The target is a universal stress protein from Haloprofundus.

Target sequence: MKRVIMPVDAEPERLDGQLATLDRLFDRADVEVTVLYVYEEIDSPADEAGKTVIESINENIESLRDAPDTVERAGTRLADDGVEASVLTTVGEPKQAIQDVAEEIDADVILIGNSRRTPVGKAVFGSVTQGIILEGDRPVLVAN

Starting binder sequence: PFFFAETFGRGPVIAFSRRAFKRALREEPPEGETEREYFNRLLSEALERADAVIILPDDVPPYYVIN

Structure prediction before any mutation:
Amino acid sequence: MKRVIMPVDAEPERLDGQLATLDRLFDRADVEVTVLYVYEEIDSPADEAGKTVIESINENIESLRDAPDTVERAGTRLADDGVEASVLTTVGEPKQAIQDVAEEIDADVILIGNSRRTPVGKAVFGSVTQGIILEGDRPVLVAN
Amino acid sequence: PFFFAETFGRGPVIAFSRRAFKRALREEPPEGETEREYFNRLLSEALERADAVIILPDDVPPYYVIN
Repeated sequence: MKRVIMPVDAEPERLDGQLATLDRLFDRADVEVTVLYVYEEIDSPADEAGKTVIESINENIESLRDAPDTVERAGTRLADDGVEASVLTTVGEPKQAIQDVAEEIDADVILIGNSRRTPVGKAVFGSVTQGIILEGDRPVLVAN
Repeated sequence: PFFFAETFGRGPVIAFSRRAFKRALREEPPEGETEREYFNRLLSEALERADAVIILPDDVPPYYVIN
């Protein structure tokens, strides 16, 4: 049984690539997937009044914001495919949250997506992806 | 960078060692290209040739992770 952590964001094409890669590379009976969505914290302003409001928003952010449609879709698609899966949401900075959850579940691999394109079709990888690849100590699988 | 390609499941996968990948970013960028630009180019070029790319910690072969 391989434990895959699959961070998901709002981009449906990134999720489509993650799901296709999972299907190609793993036997569905031999994998369990943690779908992870990270609510990004809102940065606190310097003044005390704004800081108090922002801290309250961050403490309640899951009740104040819906997760993107891709999170439900990932759970539904994995269930329809007979893949053992769970959906986890957390609040924090995405790179650190992904690393922390991967450590907590002892993930065998982090499966990240790759669909962001420039106007000329060139793939662009953000700082979260770069950090996960360069700073982690776990295998990282980058979906096409 | 040190990498290889193998077919796993139904498609080719390109594997990099994390150490080799990081060394390439530091030592091999063409003139006028930053490490971040080179990172994007290396990974994008690998994904043009493969269905996925895997970055492995040292001494872990890809078949320990994927079949």

All structures and effects on binding described here are inferred by computation, not observed in experiments.

## Trial 1: position 55

Q: Binder Ile55 rests against target Ile133 and forms a backbone hydrogen bond with target Val140. What follows from mutating Ile55 to Glu?

A: Predicted affinity is much lower, and the starting binder remains the working design. Glu55 keeps both contacts, but it puts a charge beside a hydrophobic side chain, where shedding water is probably costly. Binder Leu25 also loses touch with target Leu134.

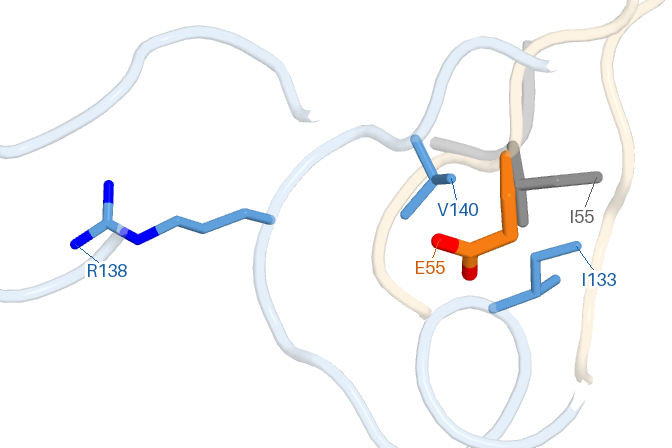
Ile55 to Glu beside target Ile133, Arg138 and Val140, with the old side chain gray, the new one orange and target residues blue. Here and below, any dashes link polar atoms that lie close in one sampled model; the description keeps to bonds found in a majority of the models.

## Trial 2: positions 25, 39 and 52

Q: Binder Leu25 touches target Leu134, and binder Phe39 lies against target Phe125, Gln130, Ile133 and Leu134. Binder Ala52 only grazes the target. What do Leu25 to Phe, Phe39 to Gln and Ala52 to Gln do together?

A: They bring a large predicted loss and are dropped. The binder cannot be placed reliably, so its new contacts are unknown. Replacing a well-connected aromatic ring with a polar group is a plausible cause, though crowding at either other position could contribute.

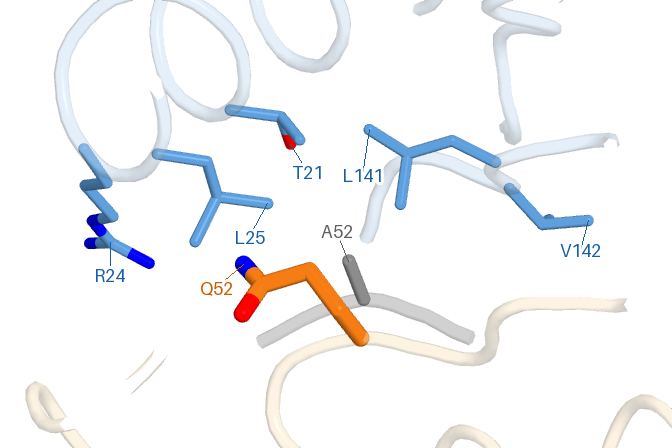
Ala52 to Gln, with target Thr21, Arg24, Leu25, Leu141 and Val142.

## Trial 3: position 67

Q: The binder's last residue, Asn67, just brushes target Leu25. How does Asn67 to Glu fare?

A: Predicted binding is weaker, so Asn stays. Glu67 finds no lasting partner. Nearby, binder Tyr64 and Val65 let go of target Lys2 and Val109, and binder Arg10 loses its salt bridge to target Asp23. The added charge may shift how the chain's end sits.

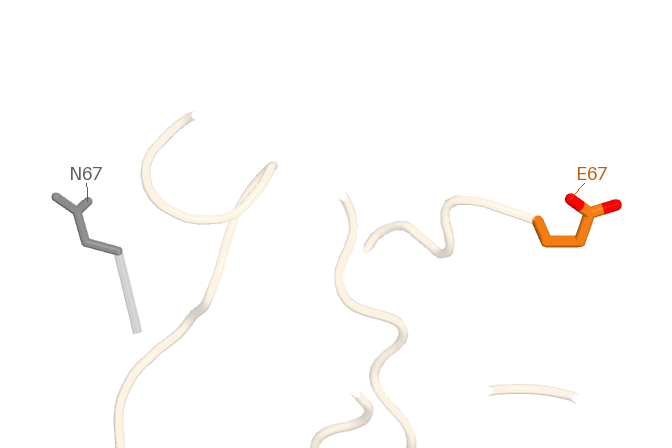
Asn67 to Glu, with the old binder laid onto the new pose and no target residue near enough to draw.

## Trial 4: positions 10 and 57

Q: Binder Arg10 forms a salt bridge with target Asp23, while binder Pro57 sits against target Arg138 and Pro139. What is the effect of Arg10 to Leu with Pro57 to Thr?

A: Predicted affinity is lower, and neither mutation is kept. Leu10 has no stable target contact, and Thr57 touches Arg138 but not Pro139. Losing the charge pair or the rigid proline could each account for this.

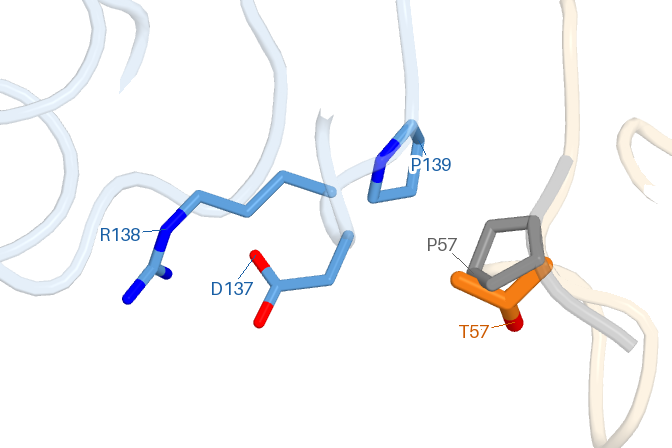
Pro57 to Thr, with target Asp137, Arg138 and Pro139.

## Trial 5: positions 21, 55 and 63

Q: Binder Phe21 touches target Leu134, binder Ile55 meets target Ile133 and Val140, and binder Tyr63 has no regular partner. What comes of Phe21 to Leu, Ile55 to Val and Tyr63 to Glu?

A: The result is a predicted gain, and this becomes the working design. Leu21 and Val55 preserve the old contacts, and Glu63 adds none. Binder Arg18 and Lys22 now lean on target Leu134. Smaller hydrophobic side chains may let the binder's first helix settle more snugly, but no single mutation can be credited.

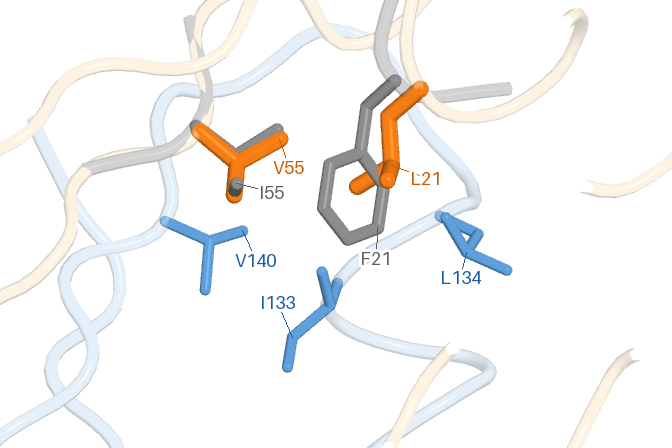
Ile55 to Val and Phe21 to Leu, with target Ile133, Leu134 and Val140.

## Trial 6: position 54

Q: Binder Ile54, in the strand that pairs with the target, lies against target Leu141. What happens with Ile54 to Arg?

A: Predicted binding is much weaker, and Ile is retained. Arg54 still reaches Leu141, but binder Asp51 loses its backbone hydrogen bond with target Asn144, and binder Leu56 leaves target Pro139. A long, charged side chain on this hydrophobic surface likely disturbs the strand on both sides.

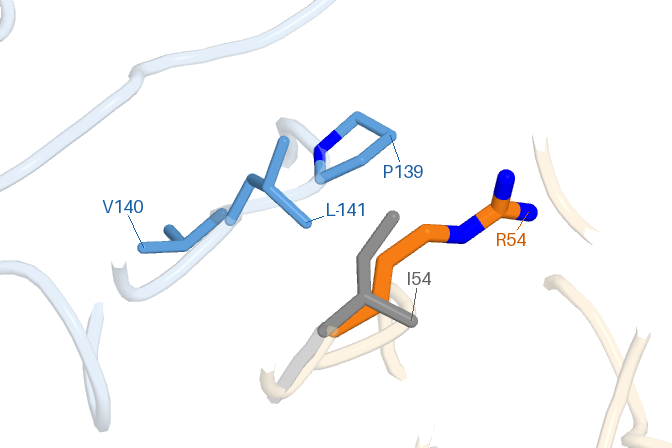
Ile54 to Arg, with target Pro139, Val140 and Leu141.

## Trial 7: position 57

Q: In the working design, binder Pro57 nestles against target Asp137, Arg138 and Pro139. What does Pro57 to Lys do?

A: It causes a large predicted loss and is set aside. Lys57 touches only Asp137, and binder Tyr64 and Val65 detach from target Lys2 and Val109, as they do in the trial with Thr57. Proline's ring probably both fits the target loop and steers the binder's final segment into place.

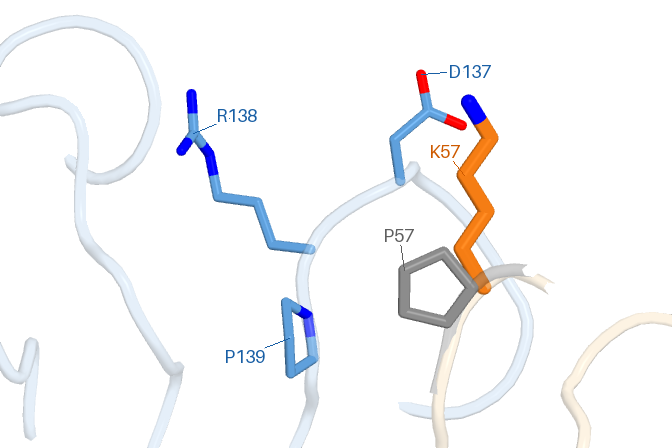
Pro57 to Lys, with target Asp137, Arg138 and Pro139.

## Trial 8: positions 13, 36 and 43

Q: Binder Val13 touches target Leu25, binder Arg36 lies along target Gly126 and Ser127, and binder Leu43 rests on target Phe125. How do Val13 to Tyr, Arg36 to Ile and Leu43 to Lys fare together?

A: Predicted affinity is far lower, so the working design stands. Tyr13 loses its contact, Ile36 touches target Gln130, and Lys43 ends up near the like charge of target Arg116. Binder Phe39 and Asn40 also lose their hold on Phe125. Repulsion and poorer packing around that ring are likely causes, though the three mutations cannot be separated.

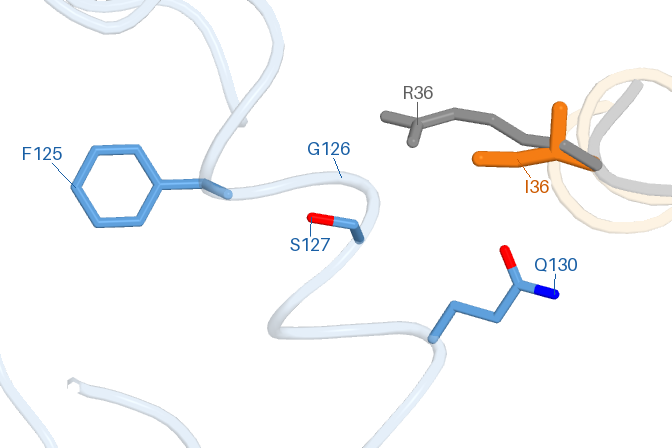
Arg36 to Ile, with target Phe125, Gly126, Ser127 and Gln130.

## Trial 9: positions 18 and 66

Q: Binder Arg18 hydrogen bonds to the backbone of target Ile133, Gly136 and Arg138 and touches Leu134. Binder Ile66 contacts target Leu25 and Phe26. What results from Arg18 to Phe with Ile66 to Phe?

A: Predicted binding is weaker, and the pair is discarded. Phe66 extends its reach to target Leu141, but Phe18 keeps only the Leu134 contact. A phenyl ring cannot donate hydrogen bonds to backbone oxygens, a cost that may outweigh any extra packing.

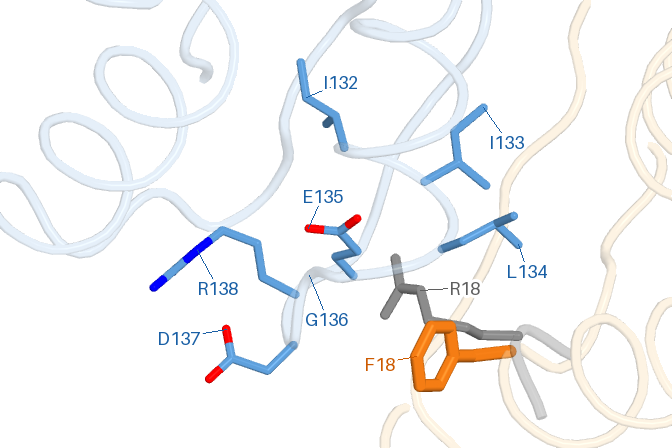
Arg18 to Phe, with the target stretch from Ile132 to Arg138.

## Trial 10: positions 12 and 64

Q: Binder Pro12 makes no persistent target contact, and the backbone of binder Tyr64 hydrogen bonds to target Lys2. What do Pro12 to Leu and Tyr64 to Arg bring?

A: Predicted affinity is higher, and both mutations enter the working design. Leu12 still has no target partner, and Arg64 keeps the same backbone bond, so their own contacts do not explain the result. Binder Arg10 regains its salt bridge with target Asp23, perhaps because removing a nearby proline relaxes the strand.

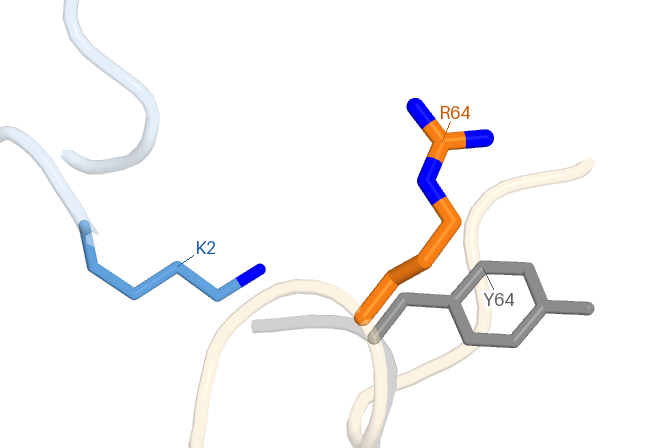
Tyr64 to Arg, with target Lys2.

## Trial 11: position 64

Q: Binder Arg64 meets target Lys2 through its backbone. What does reversing the charge, Arg64 to Glu, do?

A: Predicted affinity is about the same, and Arg stays. Glu64 makes the same bond, as Tyr does. Because the contact belongs to the main chain, the side chain's charge seems to matter little.

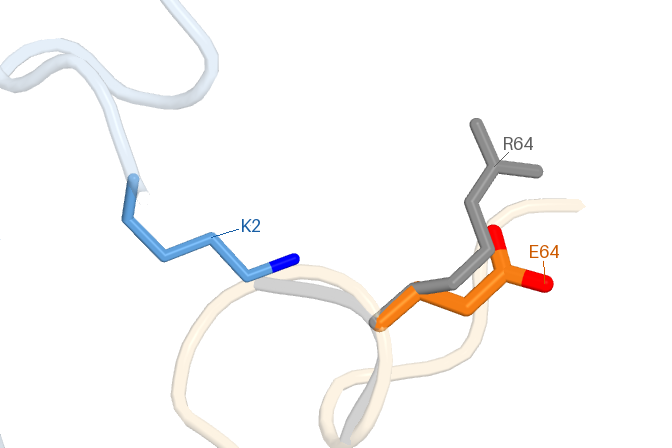
Arg64 to Glu, with target Lys2.

## Trial 12: position 36

Q: Binder Arg36 now hydrogen bonds to target Gln130 and the backbone of Phe125, and touches Ser127. What is the effect of Arg36 to Lys?

A: Predicted binding is essentially unchanged, and the mutation is not adopted. Lys36 only skims those residues. The arginine's bonds thus appear to add little, possibly because water can satisfy the same groups.

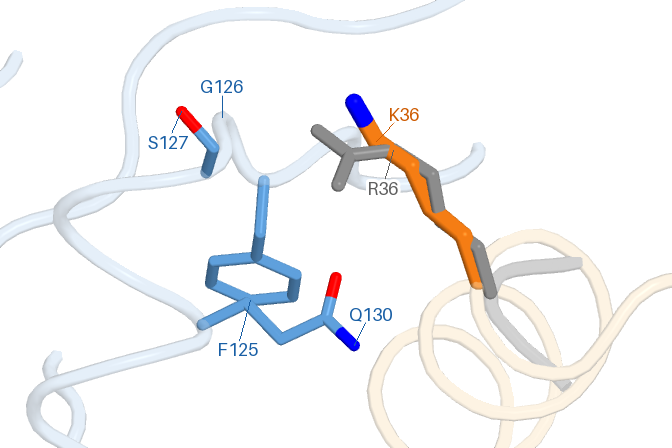
Arg36 to Lys, with target Phe125, Gly126, Ser127 and Gln130.

## Trial 13: position 65

Q: Binder Val65 sits against target Val109 and Pro139. What happens with Val65 to Ala?

A: There is no clear predicted gain or loss, so Val remains. Ala65 touches both residues, while binder Ile54 picks up target Pro139 and binder Ile66 picks up target Phe26. A methyl group seems sufficient here, perhaps helped by these neighbors.

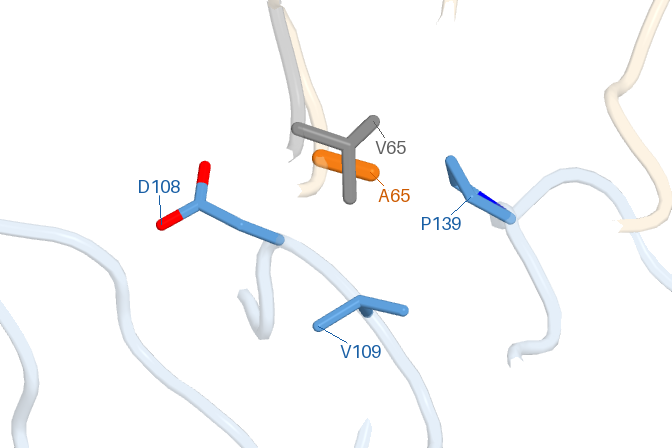
Val65 to Ala, with target Asp108, Val109 and Pro139.

## Trial 14: positions 10, 18 and 52

Q: Binder Arg10 engages target Asp23 and Arg24, and binder Arg18 bonds to the target backbone around Gly136. Binder Ala52 lightly touches target Thr21, Leu25, Leu141 and Val142. What follows from Arg10 to Lys, Arg18 to Ser and Ala52 to Leu?

A: The predicted loss is large, and all three are dropped. Lys10 gives up the salt bridge, and Ser18 makes none of the arginine's hydrogen bonds. Lys10 and Leu52 both contact target Leu25, while binder Val13 loses it. Lost polar contacts and crowding could both contribute.

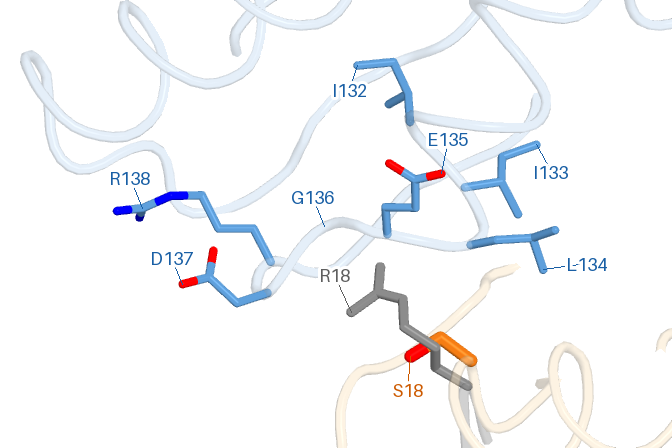
Arg18 to Ser, with the target stretch from Ile132 to Arg138.

## Trial 15: position 66

Q: Binder Ile66 currently touches only target Leu25. How does Ile66 to Phe fare alone?

A: Predicted binding is stronger, and Phe66 joins the working design. The ring spans target Leu25, Phe26 and Leu141, and binder Val65 also reaches Phe26. The larger side chain probably fills this hydrophobic patch more completely. That points to Arg18 to Phe as the liability in trial 9, although the surrounding sequence differs slightly.

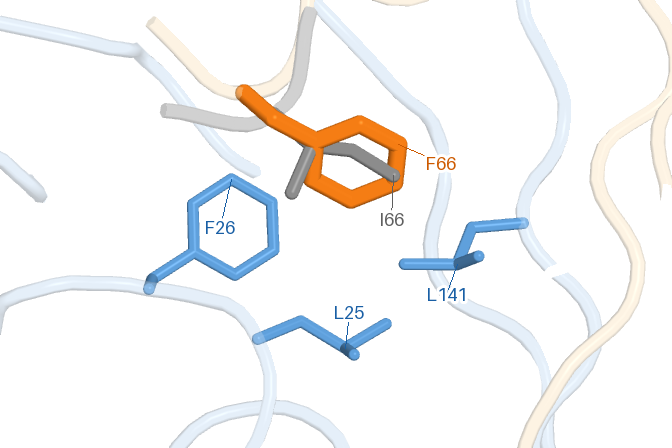
Ile66 to Phe, with target Leu25, Phe26 and Leu141.

## Trial 16: positions 8 and 18

Q: Binder Phe8 grazes target Arg24 and Leu25, and binder Arg18 bonds to the backbone of target Ile133, Gly136 and Arg138. What do Phe8 to Tyr and Arg18 to Lys do?

A: Predicted affinity holds about level, and neither is carried forward. Tyr8 stays at the margin. Lys18 keeps the bond to Gly136 and still touches target Leu134. Unlike Phe or Ser, lysine offers a charged donor on a long stem, which may be enough here.

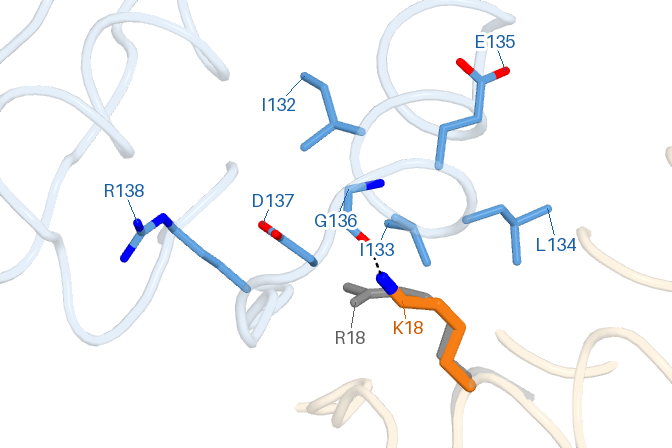
Arg18 to Lys, with the target stretch from Ile132 to Arg138.

## Trial 17: position 43

Q: Binder Leu43 rests on target Phe125. What comes of Leu43 to Ile?

A: Predicted binding barely changes, and Leu is kept. Ile43 touches the same ring. Together with the trial containing Lys43, this suggests that hydrophobic character matters more here than exact branching.

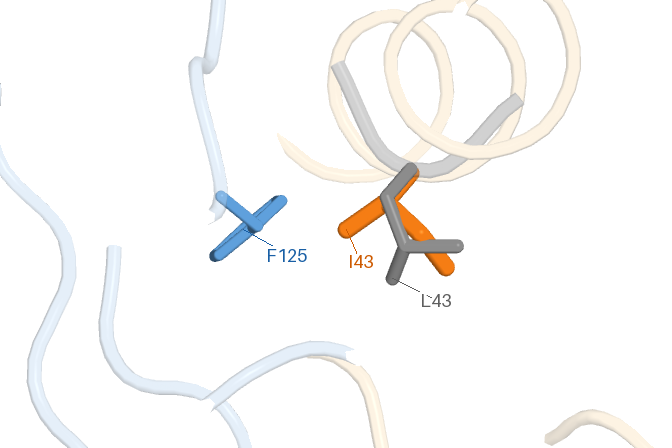
Leu43 to Ile, with target Phe125.

## Trial 18: position 44

Q: Binder Ser44 touches target Lys122 and Ala123 and hydrogen bonds to the latter's backbone. What is the effect of Ser44 to Leu?

A: Predicted affinity is similar, so Ser stays. Leu44 gives up the hydrogen bond but lies against target Ala123 and Phe125. The added hydrophobic contact may roughly repay the lost polar one.

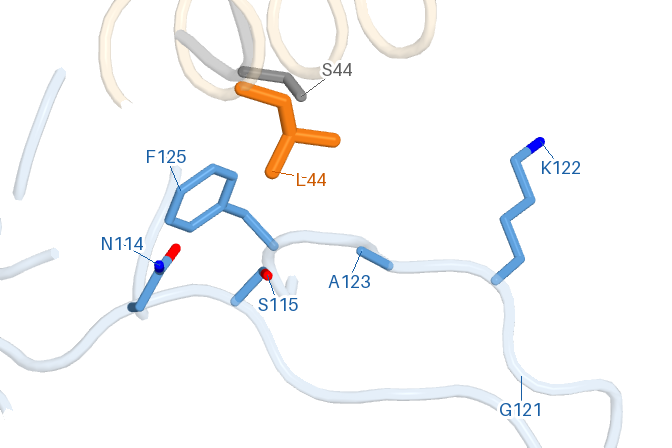
Ser44 to Leu, with nearby target residues including Lys122, Ala123 and Phe125.

## The final design

The best design is the one from trial 15, with much stronger predicted binding than the start and a confidently modelled interface. It carries Pro12 to Leu, Phe21 to Leu, Ile55 to Val, Tyr63 to Glu, Tyr64 to Arg and Ile66 to Phe.

Final binder sequence: PFFFAETFGRGLVIAFSRRALKRALREEPPEGETEREYFNRLLSEALERADAVIVLPDDVPPERVFN

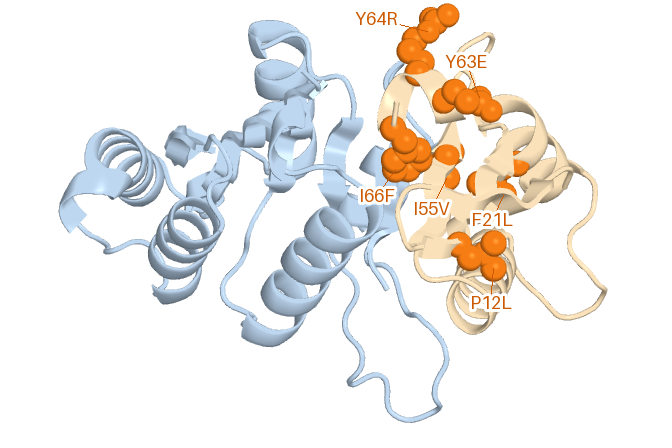
The whole final complex, with the target pale blue, the binder pale orange and side chains that differ from the start as orange spheres.

## What this target wants

The predictions favor a binder strand paired with the target backbone from Val140 to Asn144, with hydrophobic side chains at binder positions 54 and 55 and proline at 57. They also favor covering the target's other hydrophobic surfaces: binder Phe66 on Leu25, Phe26 and Leu141, binder Leu21 and Leu25 on Leu134, and binder Phe39 with Leu or Ile at 43 around Phe125.

Among polar contacts, the preferred arrangement has Arg or Lys at binder position 18, bonding to the target backbone near Gly136, and binder Arg10 facing target Asp23. Binder positions 36, 44, 64 and 65 tolerate the single substitutions tried.

The predictions argue against charges at binder positions 54 and 55, Lys at 57 and Glu at 67. On evidence from combined mutations only, they also discourage a polar residue at 39, a positive charge at 43, bulk at 52, and Phe or Ser at 18.